Q: The target is dihydroneopterin aldolase from the PVC group.

Target sequence: MQLELNGLAVACIIGDRPYERTLAQTLRVDLSLTLDAQAARTDALSDTVDYAALTENVRRTLVSAKCWMIERAAKLVLDVCFAEERVQKARVRLVKAGAVAHLESAAVVLEATRAEWRKGVF

Starting minibinder: SMEDNYSPEEKKLFDQSMRQLAKMAKEAESLAELKMTLRMLDNLAAVMEGMGEKRVKKLRKKIKKKMQ

A model of the two together, with the target as the first chain:
Amino acid sequence: MQLELNGLAVACIIGDRPYERTLAQTLRVDLSLTLDAQAARTDALSDTVDYAALTENVRRTLVSAKCWMIERAAKLVLDVCFAEERVQKARVRLVKAGAVAHLESAAVVLEATRAEWRKGVF
Amino acid sequence: SMEDNYSPEEKKLFDQSMRQLAKMAKEAESLAELKMTLRMLDNLAAVMEGMGEKRVKKLRKKIKKKMQ
């Protein structure tokens, strides 16, 4: 079963340019989480992910981290996803809305299974 | 109120961002710089809905005036 959380907008410090260290920019976060199908079979709240809490944790993490690199921000969001024990696989897409005159946006996609994440690949 | 949902850290970040955007608008010497500043302002306003709406409106008007 996949849970998709799309279009989470976070105002945070992101980037290595001098103006970026004091100017909040928007990161858009898309998550695709592979869960076991227990909740669909049992209709039990304990068998699913509290997606409201998850999105708040993602937001708080990015606001606090003030990342220099979007790749690092993606890794931190991935870690938040795998803090949910029911998550078997996670795909994180971060979109930085561009301040670059000729580039509309930049995006990083990070995808890992729990096994890959534990090994430190991601 | 949407402002009530923002942490002190987020409120500080908004204030710092508005100060930086006002500085960029003041120092802008080209249409390209003004367009970039306006785009950044609009991105901030879109993600931090309800925060400092009068302040955002005033700065947007100032930038657009300089673009004429």

A: The structures and binding effects described here may be plausible, but all are computed rather than measured.

Q: Does L13→I make the binder–target association less stable?

A: No, predicted stability is about the same. On the binder's first helix, leucine rests against target C12, I13 and A24. Isoleucine keeps only A24, so the other contacts seem dispensable here. The starting sequence remains the working design.

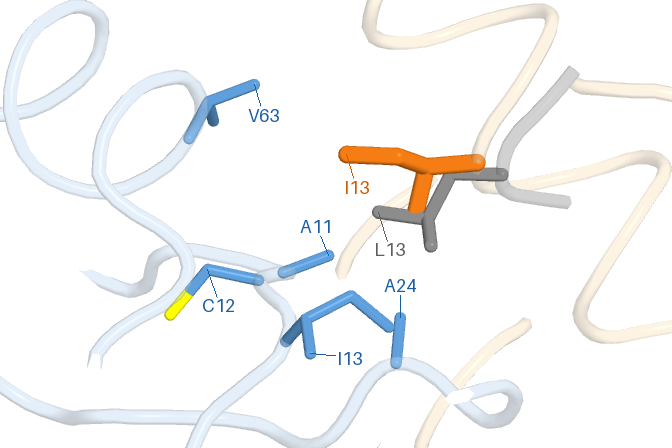
Binder edit L13→I, with the old side chain gray, the new one orange, and target residues including C12, I13 and A24 blue. Dashes in these pictures mark polar contacts in a single prediction; the description keeps to bonds found in a majority of the models.

Q: True or false: compared with the working design, S17→H + L21→W + M40→V changes binding very little.

A: False; predicted binding deteriorates, and the edits are dropped. Binder S17, L21 and M40 all touch target L23, and S17 hydrogen-bonds to the backbone of target A24. Larger rings may crowd this loop, but the design has no reliable placement to confirm that.

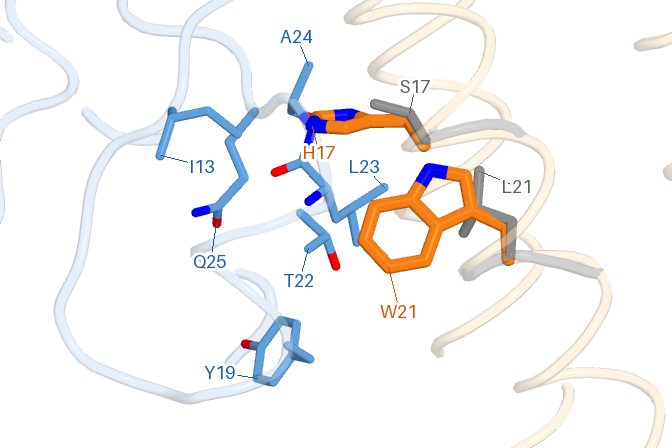
S17→H + L21→W, laid onto the working design's pose near target L23 and A24.

Q: Does the R39→V design enhance binding to the target?

A: No, predicted binding is essentially unaltered, and R39 stays. This arginine, on the binder's second helix, hydrogen-bonds to the backbone of target G98, whereas valine makes no lasting contact. That bond apparently contributes little.

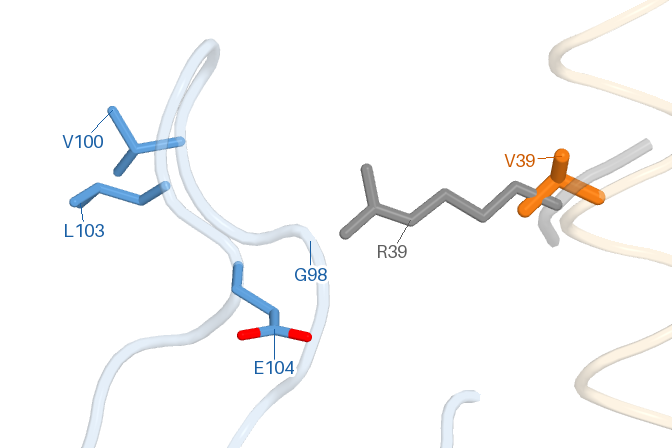
R39→V near target G98 and V100.

Q: Does E9→W + L44→M + V47→S make the association less stable?

A: No, computed stability is about the same. Binder position 9 trades target V63 for K66, and M44 settles against target A24. Binder S47 gives up valine's packing with target A9 and V10 but hydrogen-bonds to T26. Gains and losses may cancel, and the working design stands.

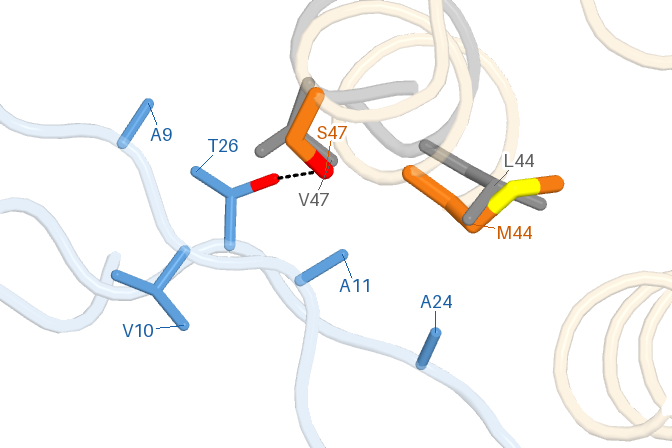
V47→S + L44→M beside target A9, V10, A24 and T26.

Q: True or false: Q16→M makes little difference to binding.

A: False; predicted binding improves. On the first helix, glutamine only grazes target T22, while methionine lies against both I13 and T22 of the target. Its flexible, nonpolar chain probably covers this patch better, even though binder L13 loses touch with target C12. Q16→M joins the working design.

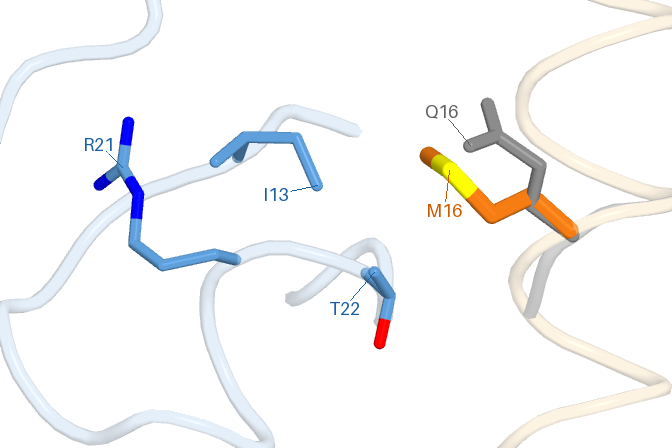
Q16→M beside target I13, R21 and T22.

Q: Does E9→R + Q20→N + L21→Y + M24→Q enhance binding?

A: No, it greatly reduces predicted binding and is discarded. In the working design, binder Q20, L21 and M24 together cover target Y19, T22 and L23, with Q20 hydrogen-bonding to T22. Reshaping that cover may spoil the fit, but the new arrangement is uncertain and no single edit can be blamed.

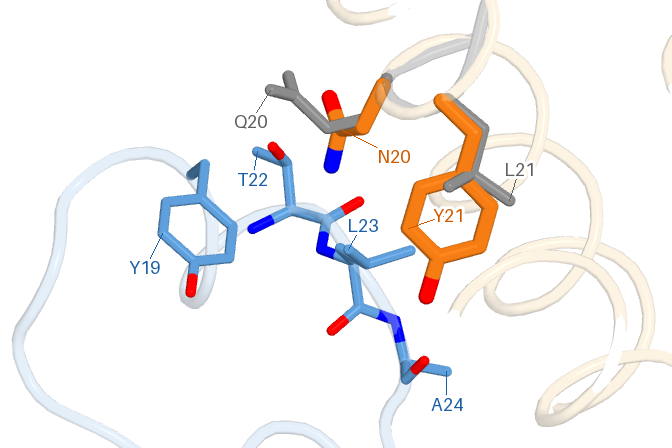
Q20→N + L21→Y, overlaid on the working design's pose near target Y19, T22 and L23.

Q: Does E10→D + L13→A + L21→F + L44→R destabilize the association?

A: Yes, the modelled association becomes far less stable, with no dependable pose. Binder E10 forms a salt bridge with target R59, and binder L13 sits against target I13 and A24. Shorter side chains might fall short of these partners, while R44 could bring a bulky charge near target A24. None of the edits is kept.

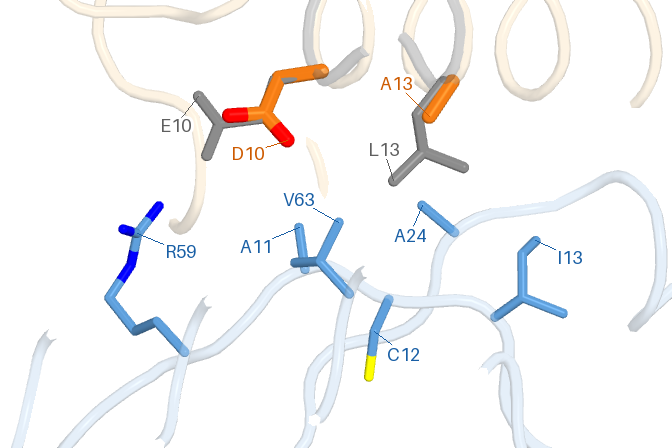
L13→A + E10→D, placed on the working design's pose near target I13, A24 and R59.

Q: True or false: S17→A + L21→I + M36→A + N43→S changes binding very little.

A: False; predicted binding deteriorates sharply, so the working design stays. Alanine lacks the hydroxyl that binder S17 can offer the backbone of target A24. The edits also alter binder L21 and M36, which touch target L23 and A99 respectively. Any of these could matter, since the new contacts cannot be established.

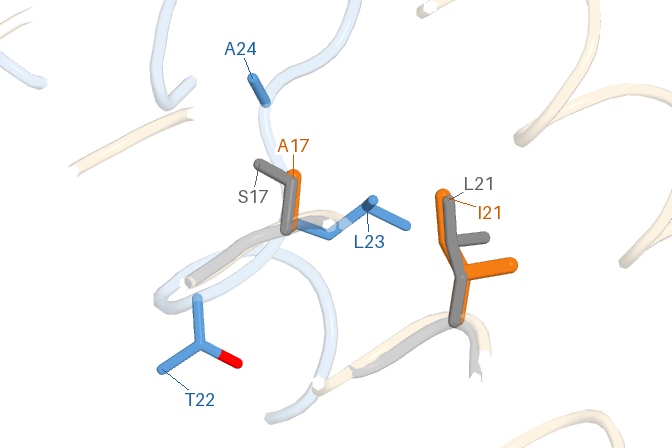
S17→A + L21→I, laid onto the working design's pose beside target T22, L23 and A24.

Q: Does the Q20→K design enhance binding?

A: No, it reduces predicted binding. Binder Q20 fits against target Y19, T22 and L23 and hydrogen-bonds to T22. Lysine keeps only the Y19 contact. The neutral amide seems to suit this partly polar spot better than a longer, charged chain, so Q20 stays.

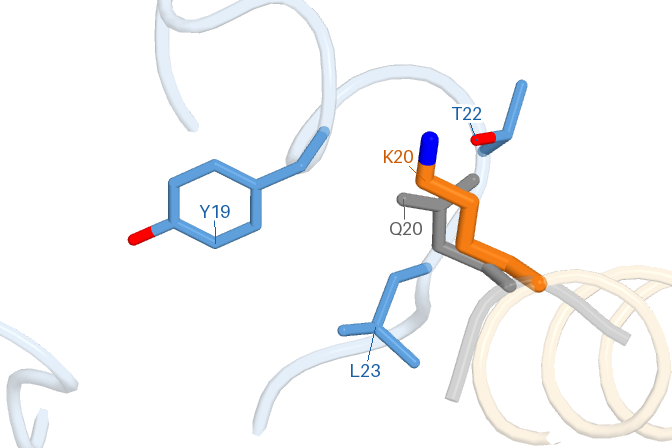
Q20→K beside target Y19, T22 and L23.

Q: Does L13→W make the association less stable?

A: Yes, it is predicted to become much less stable, and the edit is dropped. Leucine nestles against target I13 and A24, whereas with tryptophan the binder finds no convincing position. Since this edit comes alone, it suggests that the site cannot accommodate a broad, rigid ring.

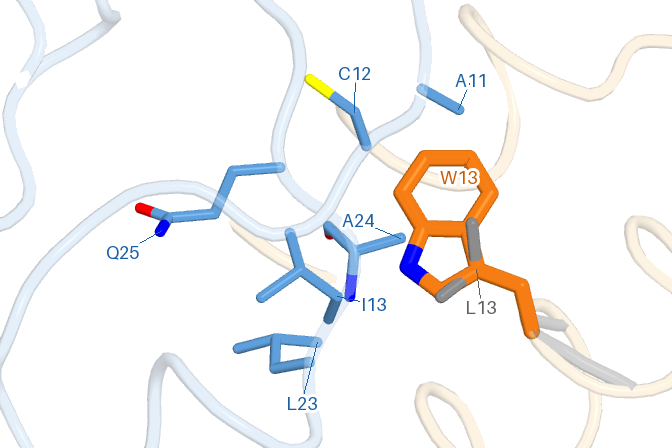
L13→W, overlaid on the working design's pose among target A11, C12, I13 and A24.

Q: True or false: L13→V + S17→Y + R39→Q leaves binding much as it is.

A: False; computed binding deteriorates greatly, leaving the pose unresolved. Valine shortens the binder's reach toward target I13, and tyrosine puts a large ring where serine meets the backbone of target A24. Both seem likelier causes than the loss of binder R39, which only brushes target G98 and A99. The working design is unchanged.

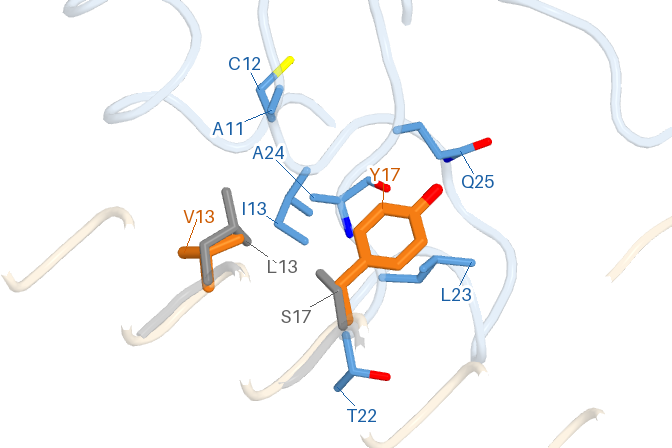
S17→Y + L13→V, placed on the working design's pose near target I13, L23 and A24.

Q: Does L13→F + R39→M + V47→N enhance binding?

A: No, predicted binding falls steeply, and the edits are set aside. Phenylalanine may crowd target I13 and A24, while asparagine puts a polar group where binder V47 meets target A9, A11 and T26. Without a trustworthy pose, both explanations are tentative.

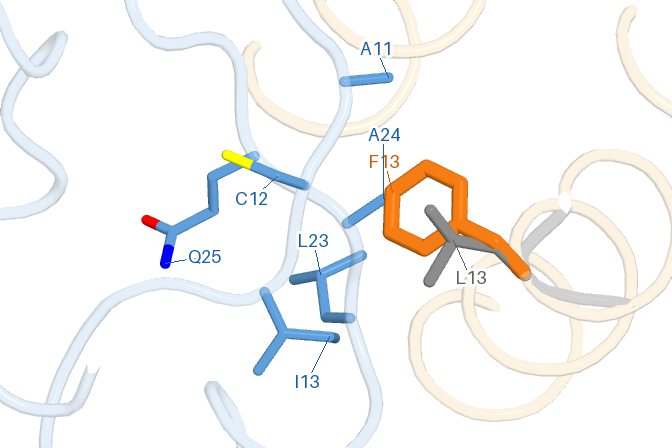
L13→F, laid onto the working design's pose near target C12, I13 and A24.

Q: Does L13→M + S17→I + M36→F make the association less stable?

A: Yes, far less stable in the prediction, with no clear placement, and the set is rejected. Isoleucine cannot replace serine's side-chain hydrogen bond to target A24 and may crowd the loop. The other edits change residues touching target I13 and A99, so the cause is not isolated.

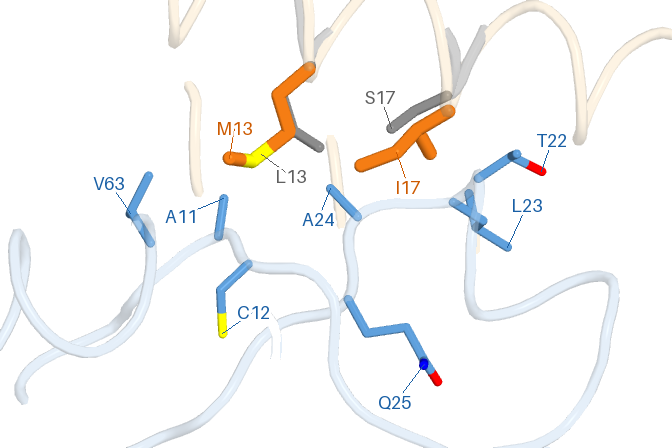
L13→M + S17→I, overlaid on the working design's pose near target C12, L23 and A24.

Q: True or false: L13→M + N43→D + A46→E changes binding very little.

A: False; predicted binding improves greatly, and all three edits enter the working design. Binder M13 keeps leucine's contacts with target I13 and A24 and adds A11 and C12. Binder E9 also gains a hydrogen bond to target S64 and a salt bridge with K66.

On the second helix, position 43 still only skims target T26, and position 46 still has no steady partner. The contacts point to methionine's flexible reach, although the added negative charges may contribute. The previous design also carries M13, so its loss probably involves the accompanying edits.

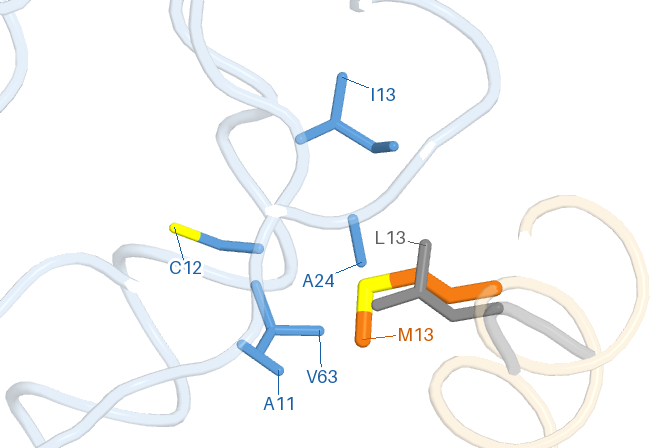
L13→M among target A11, C12, I13 and A24.

Q: Does R19→K + M36→K + M40→H + D42→E enhance binding?

A: Yes, it enhances predicted binding, and all four edits carry forward. Binder M36 has no stable contact at this stage, whereas K36 lies against target Y19 and hydrogen-bonds to it. Binder position 40 shifts from target Y19 to L23, and binder M24 gains contact with Y19. Binder positions 19 and 42 remain unengaged. A better fit around target Y19 may explain the gain, but the credit belongs to the set.

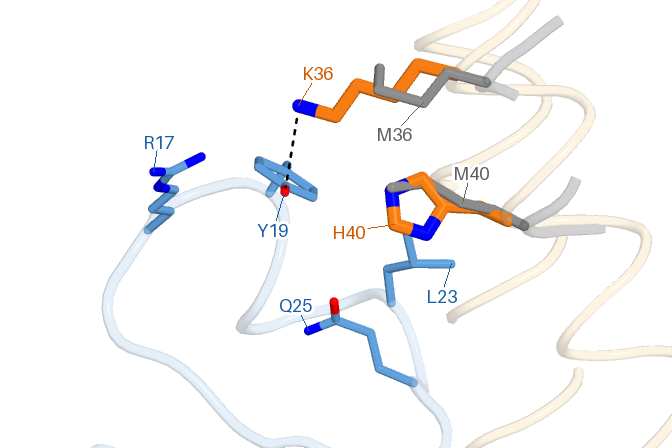
M40→H + M36→K beside target Y19 and L23.

Q: Does Q20→M + K36→M + H40→F + E46→A destabilize the association?

A: Yes, the modelled association becomes less stable. The hydrogen bonds from binder Q20 to target T22 and from binder K36 to target Y19 disappear. Binder M16 also loses target I13, and binder M24 loses target Y19. Although the new F40 touches target Y19 and L23, extra nonpolar surface apparently does not compensate. The edits are not adopted.

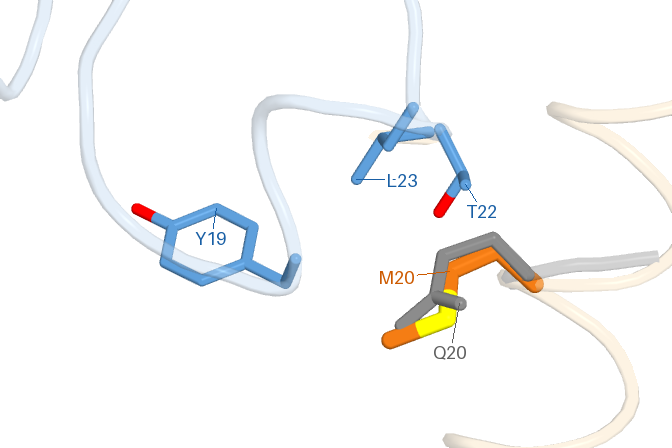
Q20→M beside target Y19, T22 and L23.

Q: True or false: E9→L + E10→F + L21→E has little effect on binding.

A: False; predicted binding deteriorates severely, and the working design stands. The edits remove the binder glutamates that pair with target K66 and R59, and put a charge where leucine meets target L23. Each change could plausibly hurt, but no reliable pose emerges and their effects cannot be separated.

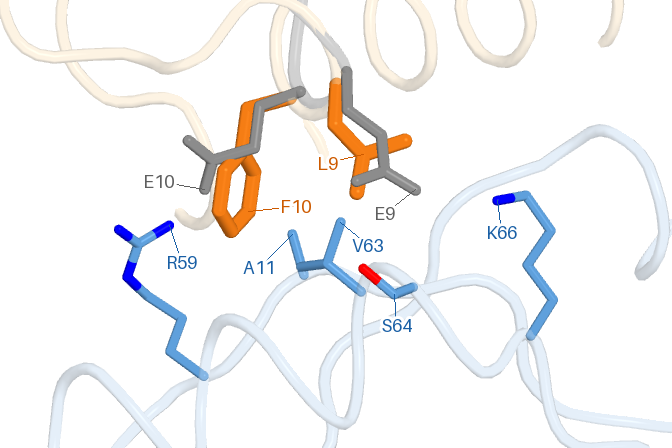
E9→L + E10→F, placed on the working design's pose near target R59, S64 and K66.

Q: Which design comes out best overall?

A: The one carrying L13→M + Q16→M + R19→K + M36→K + M40→H + D42→E + N43→D + A46→E. It is predicted to bind far better than the start, and its interface is modelled with confidence.

Final sequence: SMEDNYSPEEKKMFDMSMKQLAKMAKEAESLAELKKTLRHLEDLAEVMEGMGEKRVKKLRKKIKKKMQ

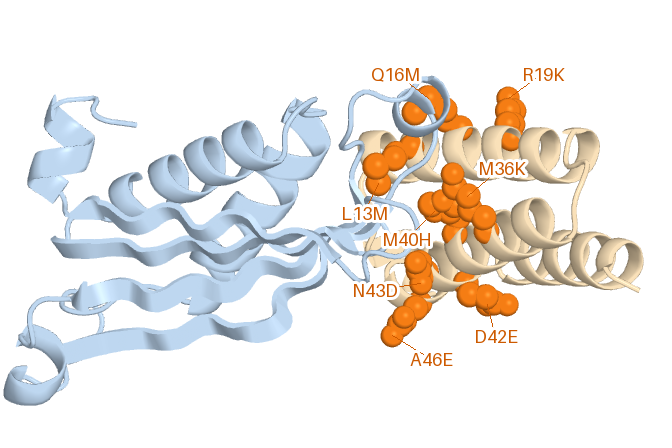
The whole final complex, with the target pale blue, the binder pale orange and side chains that differ from the start as orange spheres.

Q: What does this target want from a binder?

A: The predictions favor flexible nonpolar side chains around target I13, with methionine at binder positions 13 and 16. Only M16 shows its benefit in isolation. Further along the first helix, they favor a small serine at 17 and a glutamine at 20, hydrogen-bonding to target A24 and T22, while binder L21 and M24 supply nonpolar cover around target L23. Binder glutamates at 9 and 10 complement target K66 and R59.

On the second helix, the favored design has lysine at 36 to hydrogen-bond with target Y19, and histidine at 40 against target L23. Binder V47 and the adjoining M48 cover the target strand around A11, whereas binder R39 appears dispensable.

The predictions argue against tryptophan at binder position 13 and lysine at 20. Designs replacing binder S17 or L21, removing both glutamates, or making positions 20 and 36 nonpolar also fare worse, though always through combined edits. Overall, the predictions favor extending nonpolar contact while preserving the hydrogen bonds and salt bridges around it.